User: My starting design is a nanobody against bacterial very short patch repair endonuclease.

Target: MADTFSAEQRSEIMRRVRGRDTSAEWRLRRALWARGLRGYRIDSRRLPGRPDAAYSRWKLAIFVDGCFWHGCPDHCRMPNSNRAYWEAKIGRNIARDRRTDAELASMGWRVLRIWEHEVKADPAAAAMKAERALRRQKAILHSK

Starting design: EVQLVESGGGLVQAGGSLRLSCVASGIDISSSLLAWYRQPPGNERDWVATIIGPLAFYADSVKGRFTVSRDNAKNTLYLQMNSLEPEDTATYYCWDRDNGIWGQGTLVTVSS

A model of the two together, with the target as the first chain:
Amino acid sequence: MADTFSAEQRSEIMRRVRGRDTSAEWRLRRALWARGLRGYRIDSRRLPGRPDAAYSRWKLAIFVDGCFWHGCPDHCRMPNSNRAYWEAKIGRNIARDRRTDAELASMGWRVLRIWEHEVKADPAAAAMKAERALRRQKAILHSK
Amino acid sequence: EVQLVESGGGLVQAGGSLRLSCVASGIDISSSLLAWYRQPPGNERDWVATIIGPLAFYADSVKGRFTVSRDNAKNTLYLQMNSLEPEDTATYYCWDRDNGIWGQGTLVTVSS
Repeated sequence: MADTFSAEQRSEIMRRVRGRDTSAEWRLRRALWARGLRGYRIDSRRLPGRPDAAYSRWKLAIFVDGCFWHGCPDHCRMPNSNRAYWEAKIGRNIARDRRTDAELASMGWRVLRIWEHEVKADPAAAAMKAERALRRQKAILHSK
Repeated sequence: EVQLVESGGGLVQAGGSLRLSCVASGIDISSSLLAWYRQPPGNERDWVATIIGPLAFYADSVKGRFTVSRDNAKNTLYLQMNSLEPEDTATYYCWDRDNGIWGQGTLVTVSS
């Protein structure tokens, strides 16, 4: 029943979602693919924090962090009113991110976090960061 | 190549103070996000502190006792640890967000 329309409906949705090219996660994935950095999983529900891309063979987890809620130095601008409230909210997100980083590290994963603004400004440069991280992981695992 | 080298660890009595350093190379610390973590013996690595622009954030267990800071001229991140407790005994690690890189760690032992 739903399957009858899913392929054509998904085609139409993807055409209209070209405006979702503004999604930093989608832009990063496209740049990874274009660079030949394939084999990542986006269905990473088994990993802490649900990485936006995960290379299981090389144990590299990639997150695209929204600038405001994750404390980007350039774009995390606190509202003037009720500053203590906003600092506490952002602080809780930072604490959660850091717990996720530690948990992944204990599982042997490298964590690479890329700011949303970096991906939007230059997706190819963001993918180059991922490529350098992958090269390090490949070197570590091949030397074993 | 990005490297992080921690130092300043050692043996200290409970109630004492210690200052850890993380010297960075291959990155400009003024534009980087760095954090301190610690790994108590036989336990998992825990987050301690993060510095973001002018703001600092701390785990509840160290808030009010530890202060993270940086010296851009020396490309060095610091962790000032005061009122140390035996539970603070751990290997302390510096972590670089942009590259996902850890230092080798410096051991802090707090004796009762």

How does it sit on the target?

Advisor: All structures and outcomes here are computed, not measured. Numbering is sequential along each chain rather than following an antibody scheme.

The binder's CDR2 residues T50, I52 and F57 gather around target I94, on a helix. Further along it, binder Y37, W47 and W95 surround target R98. In CDR3, R97 forms a salt bridge with target D65, hydrogen-bonds to the backbone of target R113 and rests against target W115, while the G100 backbone bonds to target R110.

User: Is L33A predicted to make it a weaker binder?

Advisor: Not weaker; much stronger, in the prediction. In CDR1, L33 lies against target W115, which alanine only grazes. The leucine may crowd the tryptophan, so that trimming it lets the binder settle. This variant becomes the working design, the basis for further substitutions and comparisons.

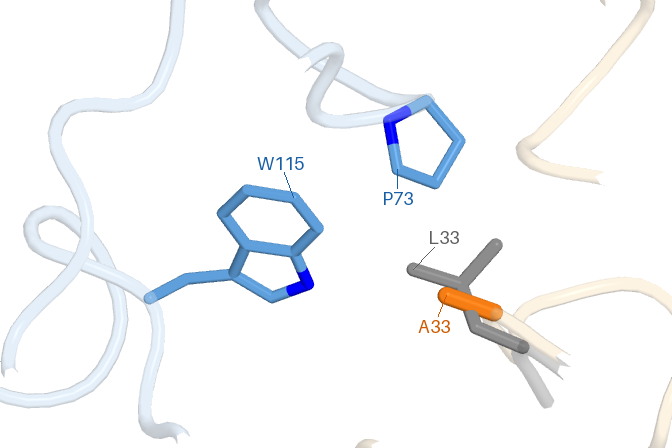
L33A beside target P73 and W115, with the old side chain gray, the new one orange and target residues blue. Only one of the repeated predictions is pictured each time, with dashes for its possible hydrogen bonds; some don't hold up in repeat predictions, and the text doesn't count them.

User: Would the N99L variant be expected to bind better or worse than the working design?

Advisor: Neither; predicted binding is about the same. This CDR3 position trades a backbone hydrogen bond to target R110 for glancing contact with target R110, V111 and L112, and binder I101 leaves target R136. The lost contacts seem dispensable here. N99 stays.

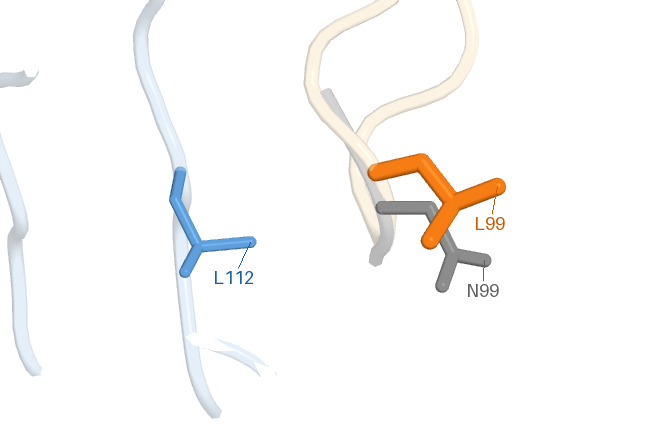
N99L beside target L112.

User: Categorise T50Q with R97M: predicted to enhance affinity, reduce it or leave it alone?

Advisor: Strongly affinity-reducing, as modelled. Binder T50 touches target I94 and binder R97 pairs with target D65, but the variant has no reliable placement in which to read new contacts. Losing the salt bridge is a plausible cause, though the two effects cannot be separated. Neither substitution is kept.

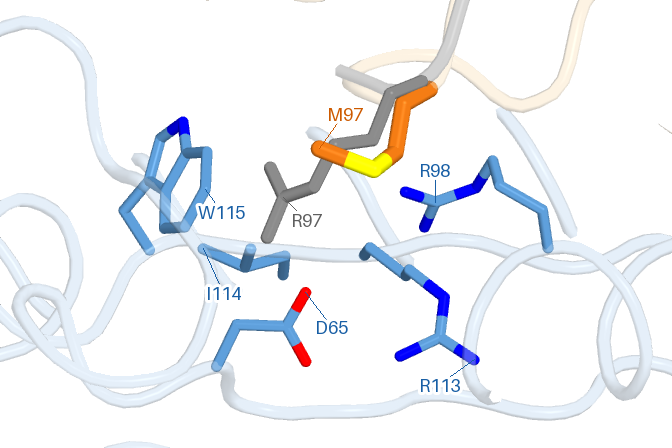
R97M among target D65, R98, R113 and W115.

User: Is T50W predicted to improve on the working design?

Advisor: No, a large step backward. The tryptophan keeps target I94 and reaches target R98, but binder I52, L55 and F57 lose target I94, M78 and I90 respectively, with I52 now meeting target W115. The bulky ring probably displaces its CDR2 neighbours. T50 stays.

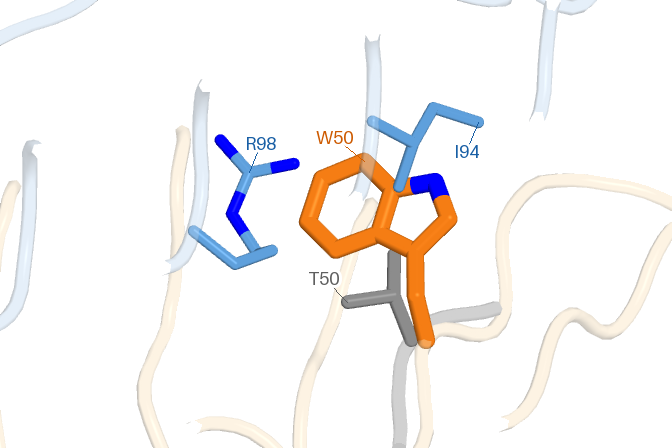
T50W beside target I94 and R98.

User: Does G53L with R97L sacrifice predicted binding strength?

Advisor: Yes, much of the predicted strength is lost. G53 in CDR2 only brushes target P73, whereas binder R97 makes a salt bridge that leucine cannot. The variant's position is too uncertain to show what either leucine does, and both are dropped.

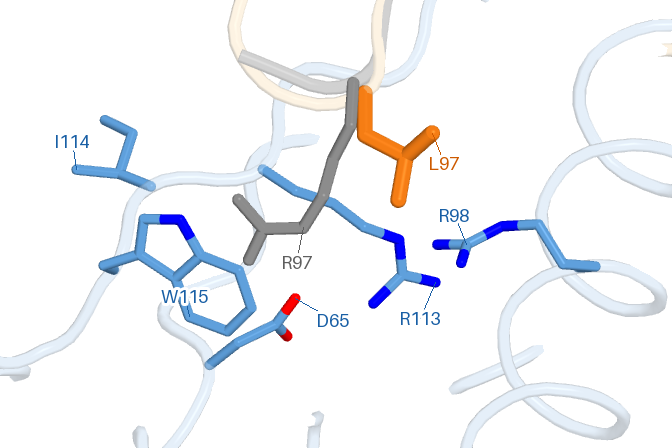
R97L overlaid on the earlier design's pose, near target D65, R113 and W115.

User: Is L55T with R97E expected to weaken binding?

Advisor: Yes, it gives a far weaker predicted binder. L55 in CDR2 normally touches target M78, and no trustworthy arrangement emerges for the variant. Glutamate in place of binder R97 would face the negative target D65, so repulsion may contribute. The working design is unchanged.

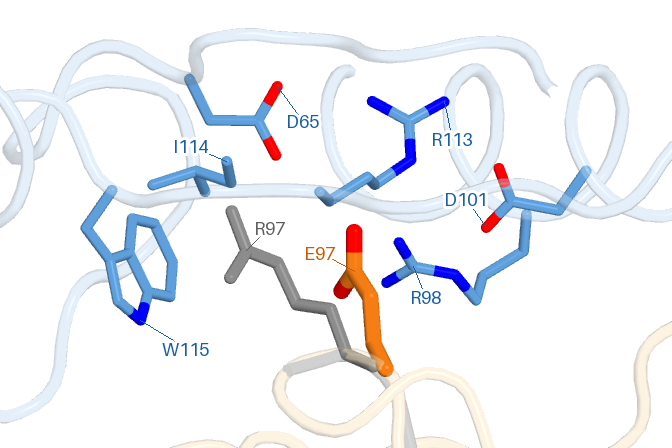
R97E overlaid on the earlier design's pose, near target D65, R98 and D101.

User: Would I101S bind better or worse in the model?

Advisor: Neither; about the same, as modelled. I101 in CDR3 leans on target R136, while the smaller, polar serine just skims target R110. That packing apparently adds little. I101 is retained.

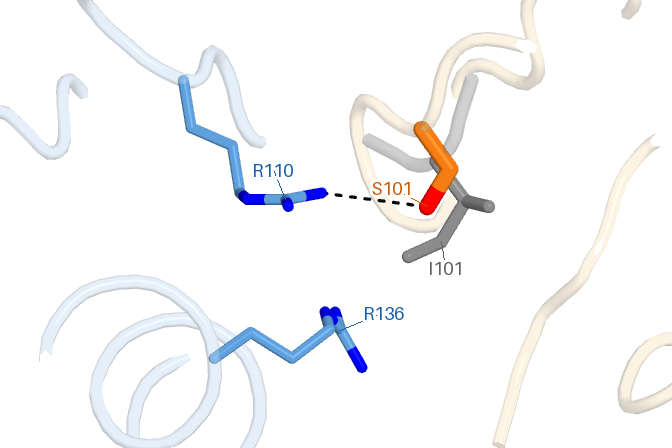
I101S beside target R110 and R136.

User: How would you categorise the predicted effect of S31T with G53K?

Advisor: Affinity-neutral, by prediction. Binder S31, in CDR1, and G53 both graze target P73. Afterwards T31 has no consistent partner and K53 still only grazes the proline, suggesting that both lie at the rim. Neither is carried forward.

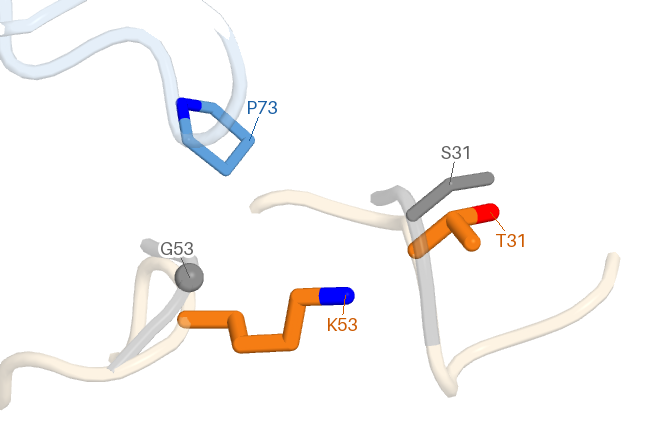
G53K and S31T near target P73.

User: Is G53K with R97H a predicted improvement?

Advisor: No, a step backward. Binder K53 now rests on target P73. Binder H97 stays against target R113 and W115, but offers target D65 a hydrogen bond instead of a salt bridge and loses the bond to the R113 backbone. Binder F57 also leaves target I90. Since K53 is tolerated alongside T31, the shorter, mostly uncharged histidine is the likelier cause, though it is not tested alone. Both are dropped.

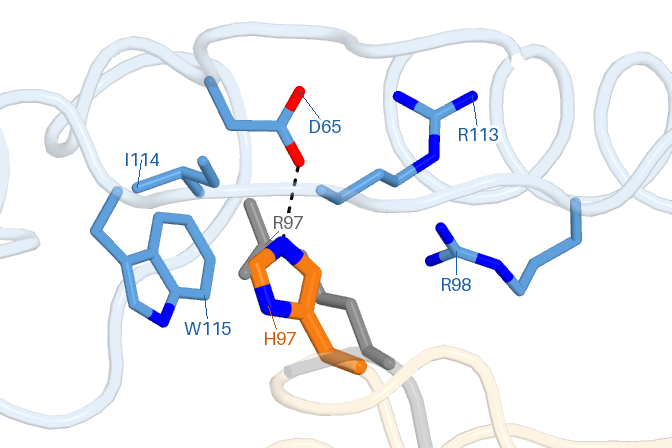
R97H among target D65, R113 and W115.

User: Does A56T with F57V sacrifice modelled strength?

Advisor: No, modelled strength improves. Neither alanine nor threonine at binder position 56 holds a steady contact. Binder V57 keeps target G91 and I94 while giving up I90. Binder T50 gains target R98, and the backbone of binder D98 bonds to target K129. A compact side chain may fit the helix better, but either substitution could be responsible. Both enter the working design.

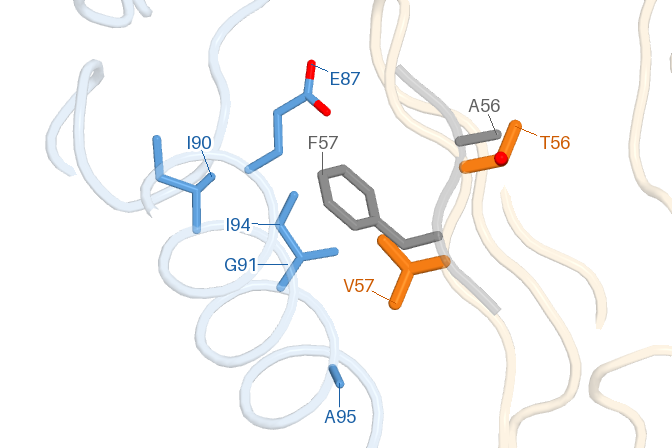
F57V and A56T near target I90, G91 and I94.

User: Is W95K with R97N predicted to make a weaker binder?

Advisor: Yes, far weaker in the prediction. Binder W95 lies across target R98 and D101, near the R97 salt bridge to target D65. The variant cannot be placed with confidence, perhaps because it removes both a broad aromatic surface and that charge pair. Neither substitution is kept.

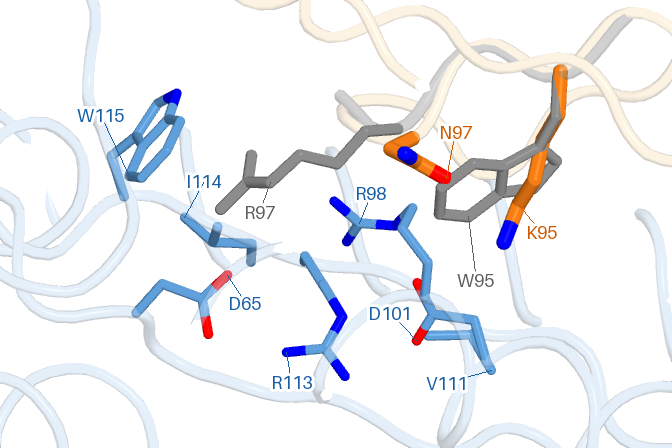
R97N and W95K overlaid on the earlier design's pose, near target D65, R98 and D101.

User: Should we expect G100D to bind better or worse?

Advisor: Much worse than the working design, as computed. The aspartate keeps glycine's backbone bond to target R110 and adds a salt bridge there. However, binder Y37 loses its bond to the target R98 backbone and its contact with target A102, and binder T50 parts from target R98. Making room for a side chain seems to pull the binder away from these helix contacts. G100 stays.

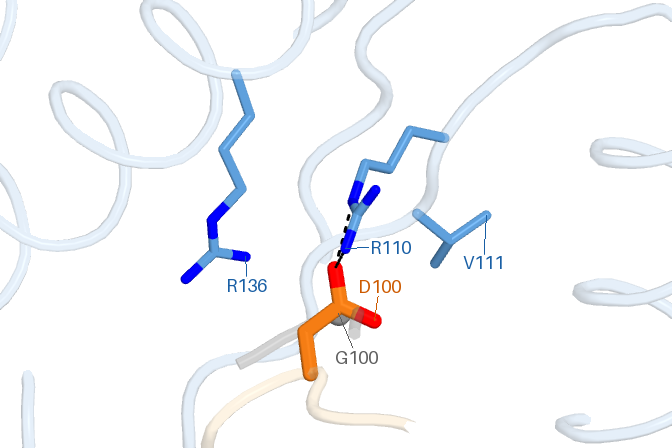
G100D beside target R110, V111 and R136.

User: Categorise the predicted effect of L55W with N99L.

Advisor: Affinity-reducing, as modelled. Where binder L55 touches target M78, tryptophan also reaches target G71, C76, E87, I90 and I94. Binder position 99 remains in only light contact, and binder D98 loses its bond to target K129. That loss may matter, but the contacts do not clearly explain why the broader packing fails to pay. Both are dropped.

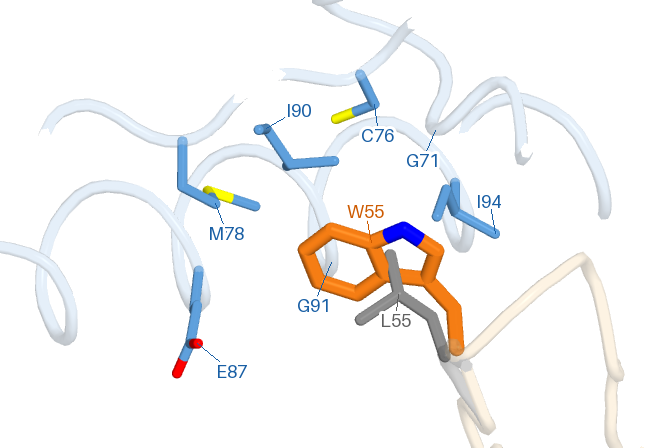
L55W among target G71, C76, M78, E87, I90 and I94.

User: Is D98F predicted to be an improvement?

Advisor: No, a large step backward. D98 in CDR3 bonds through its backbone to target K129, and the variant finds no dependable pose. A small acidic residue may suit the neighbourhood of that lysine better than a large hydrophobic ring. Binder D98 stays.

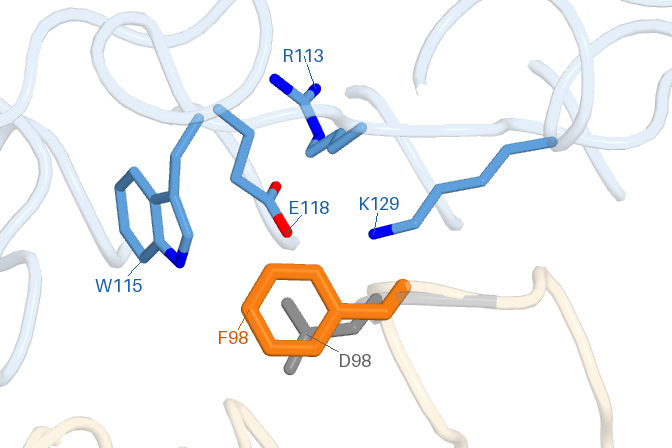
D98F near target R113, W115, E118 and K129.

User: Does V57P with D98Y sacrifice predicted strength?

Advisor: Yes, predicted strength falls sharply. Proline loses valine's hold on target G91 and I94. Tyrosine keeps the backbone bond to target K129, bonds to target D65 and lies along target R113 to W115. The binder shifts, gaining some loop contacts while its Y37 loses the target R98 bond and A102 contact. Either substitution could drive the shift, and neither is kept.

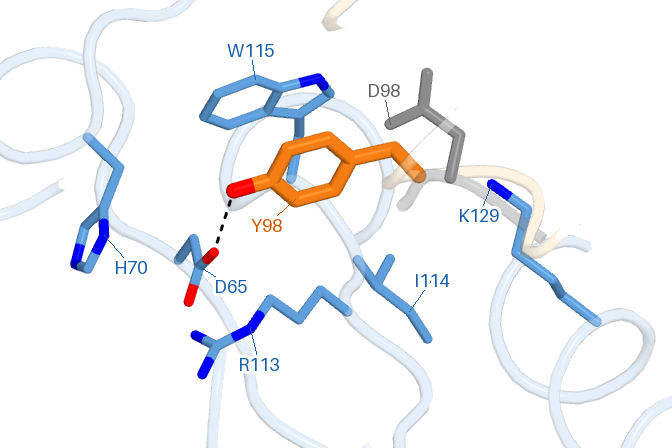
D98Y among target D65, R113, W115 and K129.

User: Is P54R with I101V expected to weaken binding?

Advisor: No, predicted binding is in fact stronger. P54 in CDR2 has no regular partner, and its replacement sits near target R83, another positive charge. Binder V101 rests on target R136 as isoleucine does. These contacts do not explain the gain. Both substitutions join the working design.

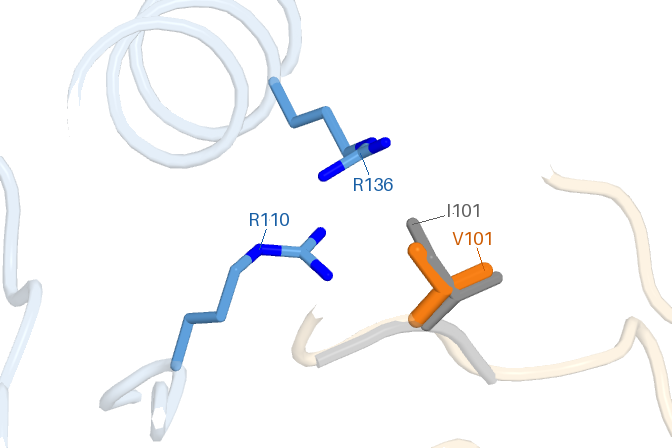
I101V beside target R110 and R136.

User: Would R97W with G100D bind better or worse in the model?

Advisor: Far worse, as modelled. Binder R97 and G100 tie CDR3 to target D65 and R110, and the variant has no reliable pose to show what replaces those links. G100D is already harmful alone in the preceding working design, so the tryptophan's share is unknown. Both are dropped.

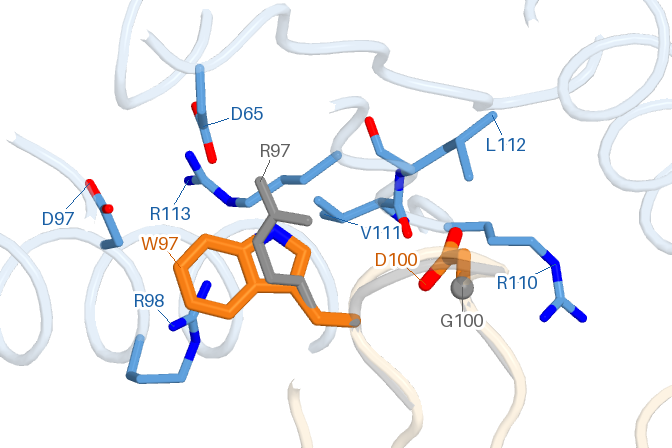
R97W and G100D overlaid on the earlier design's pose, near target D65, R98, R110 and R113.

User: Categorise the predicted effect of G100D alone on this working design.

Advisor: Strongly affinity-reducing, by prediction. In place of glycine's backbone bond to target R110, aspartate forms salt bridges with target R110 and R136 and a backbone bond to the latter. Yet binder Y37 and T50 lose the same helix contacts as before, and the new charge pairs apparently cannot compensate. G100 stays.

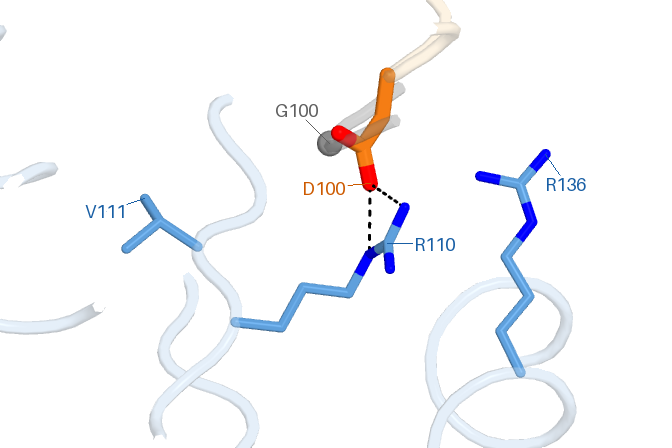
G100D near target R110, V111 and R136.

User: Which design comes out best, and what does this target want?

Advisor: The best carries L33A, P54R, A56T, F57V and I101V. Its interface is confidently modelled, and it is predicted to bind far better than the start.

Final design: EVQLVESGGGLVQAGGSLRLSCVASGIDISSSALAWYRQPPGNERDWVATIIGRLTVYADSVKGRFTVSRDNAKNTLYLQMNSLEPEDTATYYCWDRDNGVWGQGTLVTVSS

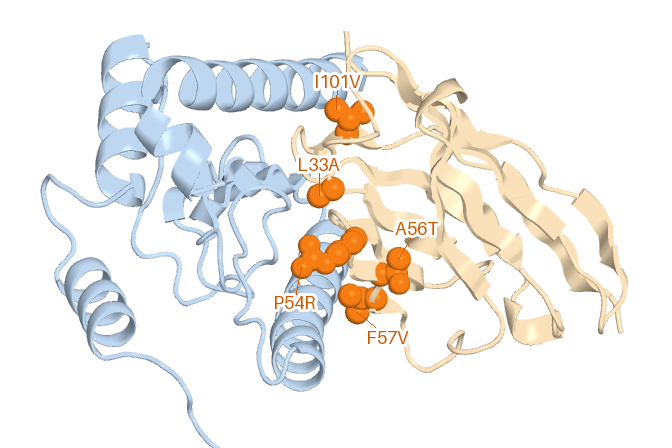
The whole final complex, with the target pale blue, the binder pale orange and side chains that differ from the start as orange spheres.

The predictions favor a binder seated closely along the target helix from I94 to A102, using aromatic Y37, W47 and W95 alongside the smaller T50, I52 and V57. In CDR3 they favor arginine at 97 facing target D65, aspartate at 98 and glycine at 100. Every variant replacing R97 fares worse, although each also carries another substitution.

Alanine is preferred to leucine at binder position 33, the only gain traced to a single substitution. T56 with V57, and R54 with V101, are supported only as pairs. Binder positions 31, 53, 99 and 101 tolerate some change.

The predictions argue against tryptophan at binder position 50, aromatic rings at 98 and aspartate at 100. Added bulk or salt bridges appear to be a poor trade when they cost the binder its existing contacts along the helix.